# Fitting a nanobody to the helices of a tail assembly chaperone

A helical surface that mixes leucines, valines and tryptophans with charged side chains poses a chemical problem: a binder must bury the nonpolar groups without leaving nearby charges stripped of water and unpaired. Our target, a tail assembly chaperone from Rhodobacterales, offers such a surface, and our binder is a nanobody.

Target sequence: MTKFILADTPRYWWPVVVNMPDTDNPGQFAERTFKVLFEPRDQDAEAAERACVLAILDVEEQLKEDRMSLAAVIKDWDEIVDTDKTPVPFNAAKVDQMLRQPWARVAVWTAYHESMAGGAHLGN

Starting nanobody: QVQLVESGGGLVQPGRSLRLSCAASGYSIKYLLTAWYRQAPGKQRELVASIFGDTDTDYADSVKGRFTISRDNGKNTVYLQMNSLKPEDTAVYYCNVRLEGYWGQGTQVTVSS

In silico complex, binder last:
Amino acid sequence: MTKFILADTPRYWWPVVVNMPDTDNPGQFAERTFKVLFEPRDQDAEAAERACVLAILDVEEQLKEDRMSLAAVIKDWDEIVDTDKTPVPFNAAKVDQMLRQPWARVAVWTAYHESMAGGAHLGN
Amino acid sequence: QVQLVESGGGLVQPGRSLRLSCAASGYSIKYLLTAWYRQAPGKQRELVASIFGDTDTDYADSVKGRFTISRDNGKNTVYLQMNSLKPEDTAVYYCNVRLEGYWGQGTQVTVSS
């Protein structure tokens, strides 16, 4: 029996799909994946976040706010490795490093909003 | 490559209409906040309209009722329909999504007799 659980601040794992340049095939993109543990903001906080970012006119300040806003809903990650195939630990510095990459930041924003929009057809 | 390209500007008489387009490539904009900004000569860039999701739109007071932002997910494109244009709408219009560390060239809109 599967029931809807009403929670104040749910946390859930969600896949992130990054489309980024393929270093082995110039001019082509490669798909990379990892997982993020999201804790979403409520609807009013999301609307306030959108208004805040849109009001910032300085490009560098807007990007910094964008990274901080997204970092605030990321609580853990999995399936991220370094060049030695060692898992990259989850911490604020590594999250900021990841979000400074435009391909990664767009992919995480897309995954975050997709997870909140729903759309998966639930089976039995 | 993640890229946004603005188009659709031009020179028009007051009271006429234009539709601006912002085409994205390299990623889907379906779940991303997208906005139009404009900058007139000698003025600070200002937010004109924003869209998030299918129906979550917002507008600057100066354009409410005249401008409409919309999105076509099949074309991965955001539009700004600008009706009843006035001389004070003259500006370079920029499209922005949560990926740009750089404002592009924009598209010029000139409303003049």

Numbering runs sequentially along each chain, not by an antibody scheme. Every structure and binding effect here is a computed estimate, and none has been measured.

## Y31→L

Binder Y31, in CDR1, rests against target T110, H113 and E114. With leucine in its place, predicted binding is about the same as for the starting design, which we keep. L31 gives up target T110 but still meets H113 and E114, suggesting that a ring is not essential here.

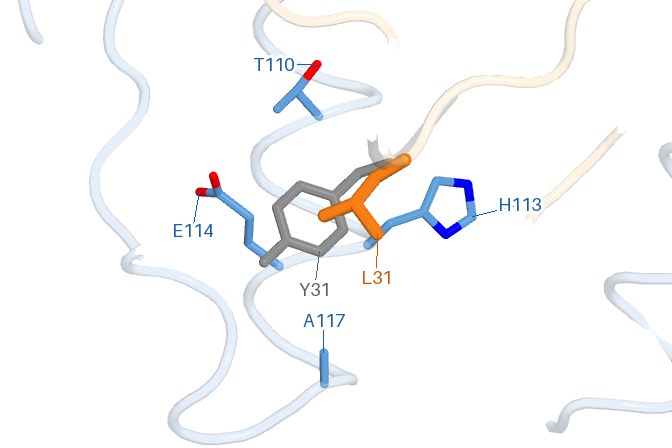
Y31→L beside target T110, H113 and E114, with the old side chain gray, the new one orange and target residues blue. Each close-up shows one of several predicted models, with close polar atoms joined by dashes; the description keeps to bonds found in a majority of the models.

## Y31→H, L33→E and L99→Y

Besides Y31, this design changes binder L33, which lies against target R50 and L54, and CDR3 residue L99, which touches target V106 and hydrogen-bonds through its backbone to R105. Judged against the start, its predicted hold is looser, and it is dropped.

E33 keeps the same neighbours without forming a salt bridge, while Y99 moves to target D66, W109 and H113. An unpaired carboxylate beside a leucine could be costly, but the substitutions cannot be separated.

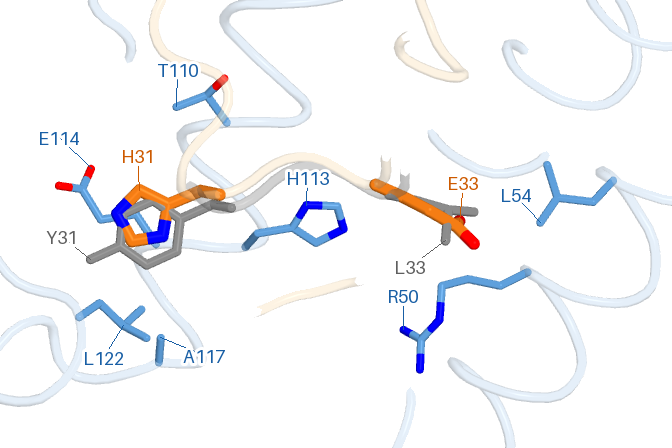
Y31→H and L33→E near target R50, L54, H113 and E114.

## L99→F

Now binder L99, next to target V106, changes alone. Phenylalanine is a predicted improvement for binding and is carried forward. F99 keeps the backbone bond to target R105 and settles against V53, L54, Q62 and D66. The larger ring probably covers more surface without adding a polar group to bury.

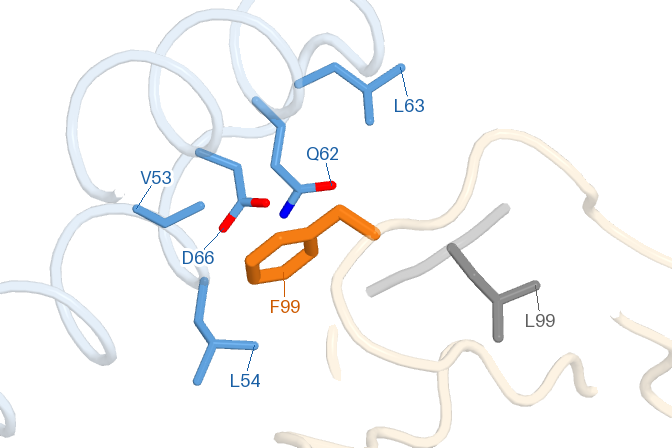
L99→F among target V53, L54, Q62 and D66, with the old binder laid onto the new pose.

## D56→W

Binder D56, in CDR2, forms a salt bridge with target R50. Compared with the best design so far, the tryptophan variant is computed to bind more weakly, so aspartate stays. W56 still lies against the arginine, but this contact apparently cannot replace a complementary charge.

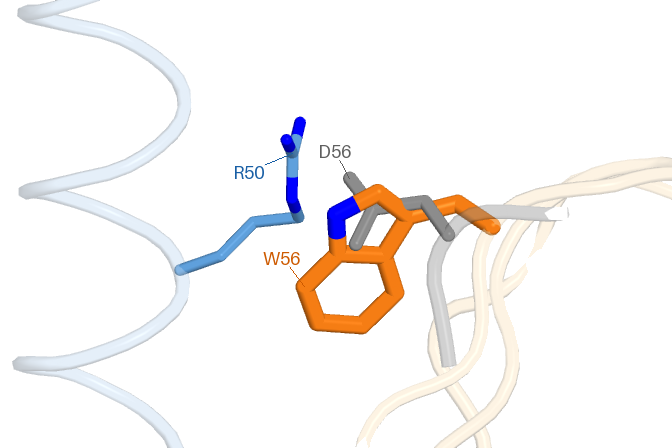
D56→W beside target R50.

## E100→L

Binder E100, in CDR3, only grazes target P102, R105 and V106. With E100→L in place, predicted binding is stronger than for the best design so far, and the leucine is retained.

L100 itself makes little contact, but the binder repositions: its Y27 reaches target P102 and W103, and its Y31 gains a backbone hydrogen bond to target W109. The benefit may be indirect, with removal of the charge allowing a better overall fit.

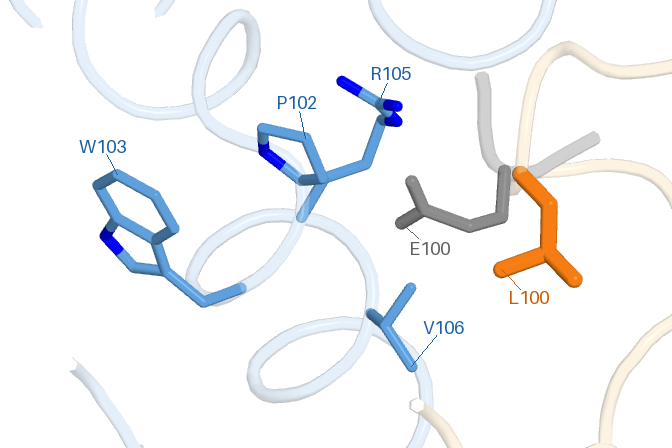
E100→L near target P102, R105 and V106.

## Y31→W, T55→S and D58→N

Binder Y31 now bonds to target W109 and lies along T110, H113 and E114, while binder T55 and D58 have no lasting target contact. This variant's modelled hold is firmer than that of the best design so far, and all three substitutions are carried forward.

W31 keeps the backbone bond and trades target T110 for A117, while S55 and N58 remain uninvolved. The broad indole is a plausible contributor, though it is not tested alone and D58→N also removes a charge.

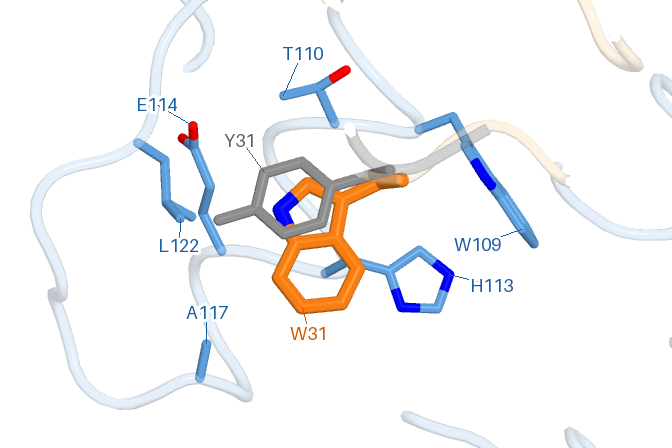
Y31→W along target W109, H113, E114 and A117.

## Y27→W, R98→S and G101→N

Binder Y27 touches target W103 and V106, and binder G101 lightly brushes target V59 and L63. Binder R98 forms a salt bridge with target D66 and hydrogen-bonds to the backbone of V53 and Q62. Together, these substitutions are a large predicted setback and are discarded.

The pose shifts. W27 keeps the same partners and N101 meets target L63, but S98 hardly reaches the target. Losing the arginine's bonds is a likely cost, although the other changes may share responsibility.

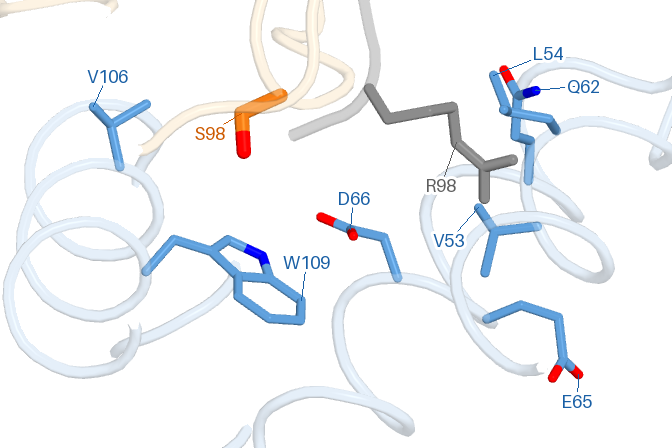
R98→S near target V53, Q62 and D66.

## F99→R

In the current pose, binder F99 nestles against target D66, L70, R105 and W109, with backbone bonds to D66 and R105. Against the best design so far, the prediction for arginine is weaker binding, so F99 stays.

R99 gains salt bridges to target E49 and D66, but loses the L70 contact and the backbone bond to D66. New charge pairs seemingly fail to repay the loss of nonpolar packing.

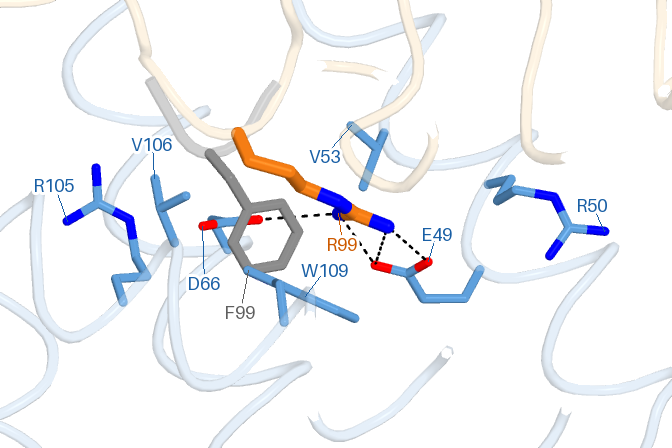
F99→R among target E49, D66, R105 and W109.

## S28→D, F52→M and N96→M

Binder S28 has no stable target contact, binder F52 lies against target R50 and H113, and binder N96 hydrogen-bonds to target Q62. With these substitutions, expected binding is weaker than for the best design so far, and none is kept.

D28 stays out of contact, M52 exchanges target H113 for W109, and M96 touches target Q62 without bonding to it. Either the lost ring or the lost hydrogen bond could matter.

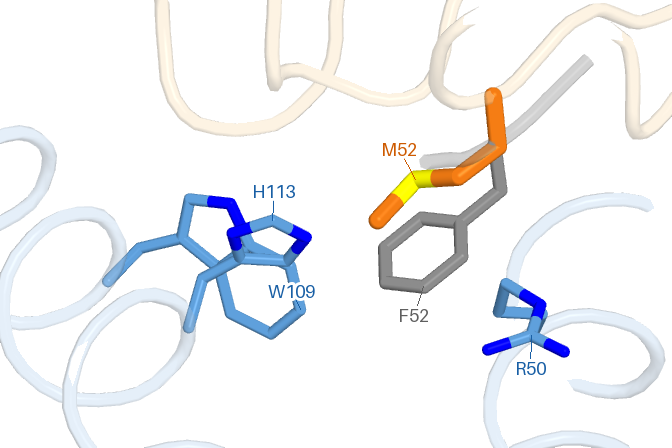
F52→M near target R50, W109 and H113.

## N96→P

This design changes only binder N96, the hydrogen-bond partner of target Q62. Its predicted hold is far looser than that of the best design so far, and it is set aside. P96 makes no lasting contact and the binder shifts. Proline removes the side-chain amide and restricts the backbone, so it may also distort the base of CDR3.

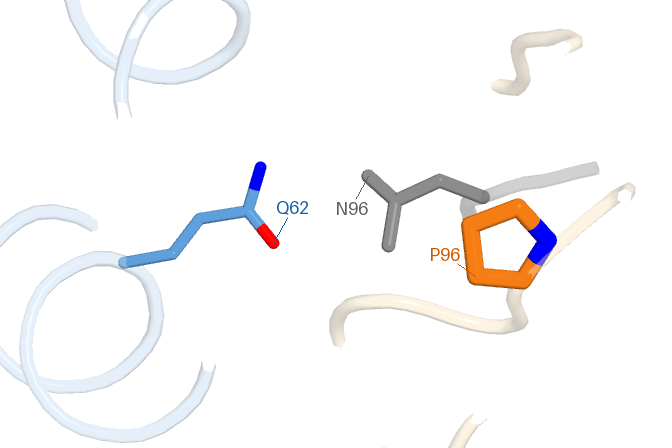
N96→P beside target Q62.

## W31→Y, T57→I and L100→F

Binder W31 covers target H113, E114 and A117. Binder T57 has no steady partner, and binder L100 only skims target L63, R105 and V106. The combination is a major setback for predicted binding and is not adopted.

Y31 loses target A117, and neither I57 nor F100 finds a steady contact. These modest differences do not explain so large a drop.

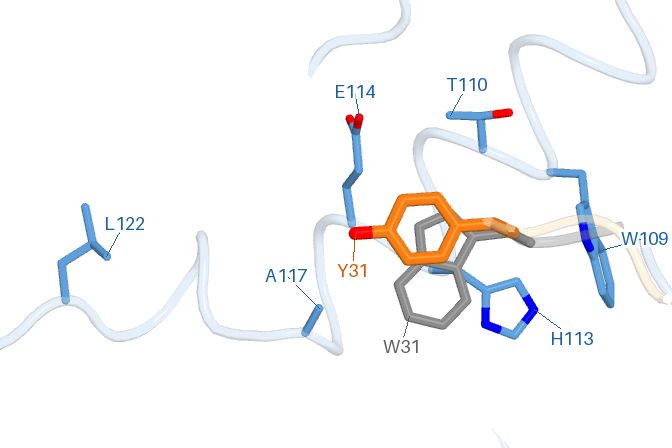
W31→Y along target W109, H113, E114 and A117.

## G101→I

Binder G101 sits at the edge of contact with target V59 and L63. Relative to the best design so far, isoleucine is computed to bind far more weakly, so glycine remains.

I101 reaches target P102, but the pose moves, and the hydrogen bonds from binder W31 to target W109 and from binder N96 to target Q62 disappear. The loop may need glycine's small size or backbone freedom.

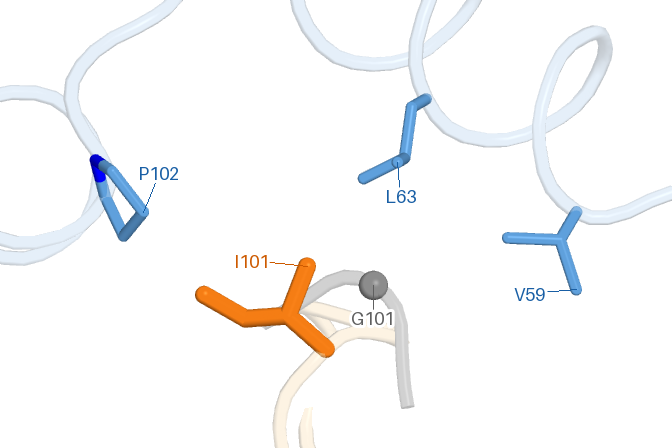
G101→I near target V59, L63 and P102.

## W31→G, T57→I and L100→F

Here binder W31, lying on target H113, E114 and A117, becomes glycine, again alongside changes to the peripheral T57 and L100. Predicted binding is much weaker than for the best design so far, and the variant is dropped.

G31 keeps only the backbone bond to target W109, and F100 touches target V106. Since both designs containing I57 and F100 fare badly, that pair is suspect, but both also lack W31.

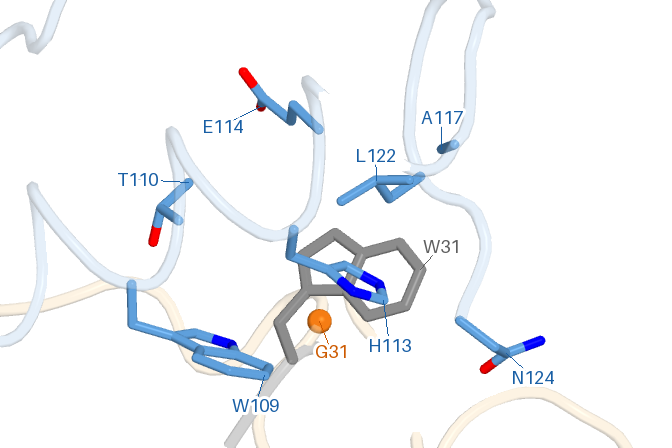
W31→G beside target W109, H113, E114 and A117.

## F99→Y

This substitution adds a hydroxyl to binder F99, whose neighbours are target D66, L70, R105 and W109. The modelled hold is looser than for the best design so far, so phenylalanine is kept. Y99 preserves the backbone bonds but loses packing with target L70 and R105. As with arginine, a polar tip seems poorly suited here.

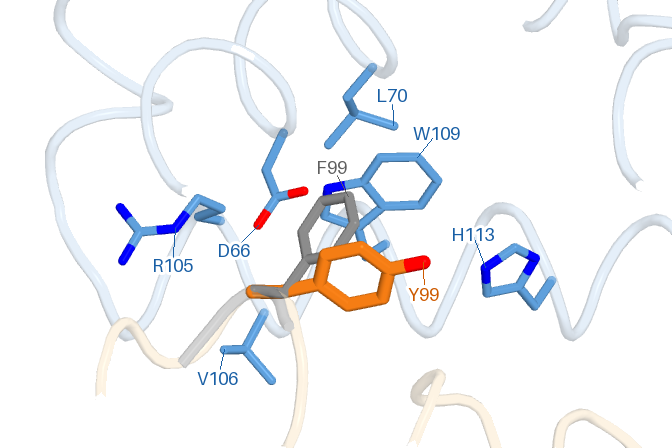
F99→Y among target D66, L70, R105 and W109.

## R98→P

Binder R98, which pairs with target D66 and bonds to the backbone of V53 and Q62, now changes alone. Proline is a severe predicted setback and is not retained. P98 still touches target V53 and Q62 but makes none of those bonds. Together with the serine variant, this suggests that arginine's reach and charge matter, though proline may also strain the loop.

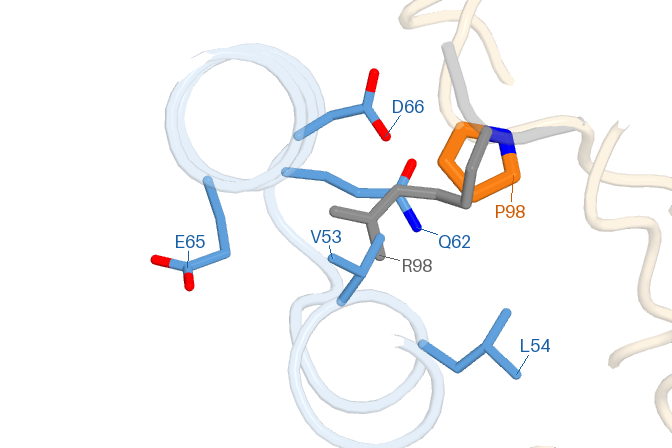
R98→P near target V53, Q62 and D66.

## G101→V

Binder G101, with its slight contact to target V59 and L63, receives a small branched side chain. Against the best design so far, predicted binding is far weaker, and glycine stays.

V101 finds no steady partner, and the binder shifts, losing the bond from its W31 to target W109. Every replacement tried here accompanies a changed pose, consistent with glycine setting the loop's shape.

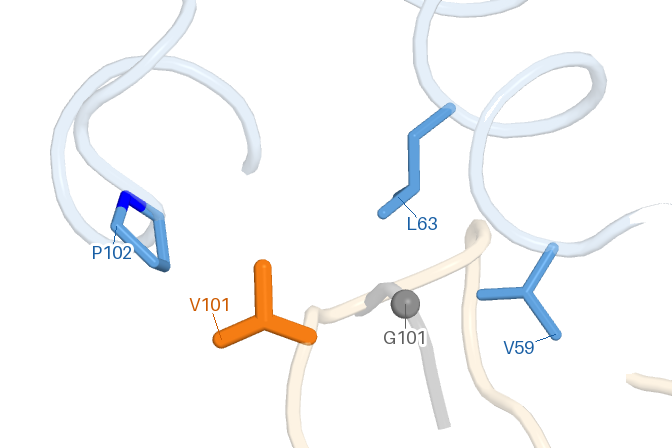
G101→V near target V59, L63 and P102.

## What this target asks of a binder

The best design overall combines Y31→W, T55→S, D58→N, L99→F and E100→L. It is predicted to bind far better than the start, with a confidently modelled interface.

Final nanobody: QVQLVESGGGLVQPGRSLRLSCAASGYSIKWLLTAWYRQAPGKQRELVASIFGDSDTNYADSVKGRFTISRDNGKNTVYLQMNSLKPEDTAVYYCNVRFLGYWGQGTQVTVSS

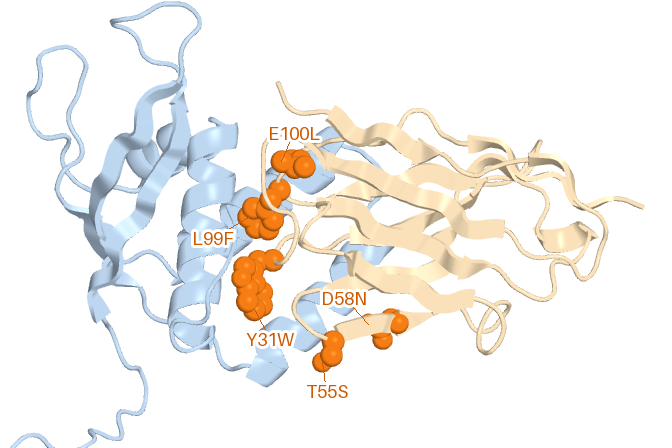
The final complex, with the target pale blue, the binder pale orange and side chains that differ from the start shown as orange spheres.

The predictions favor a binder centred on CDR3: arginine at 98 to pair with target D66, phenylalanine at 99 against target L70 and W109, leucine over glutamate at 100, and glycine at 101. They also favor a hydrogen-bonding amide at binder position 96 for target Q62 and an acid at 56 for target R50. Tryptophan at binder position 31 appears to suit the helix bearing target H113, E114 and A117, though its contribution is not isolated. Binder L33, Y37 and L47 supply further modelled contacts around target L54 and L57.

In the binder, the predictions argue against proline at 96 or 98, polar-tipped side chains at 99, added bulk at 101 and trading the salt bridge at 56 for a ring. They also advise caution with I57 and F100 together.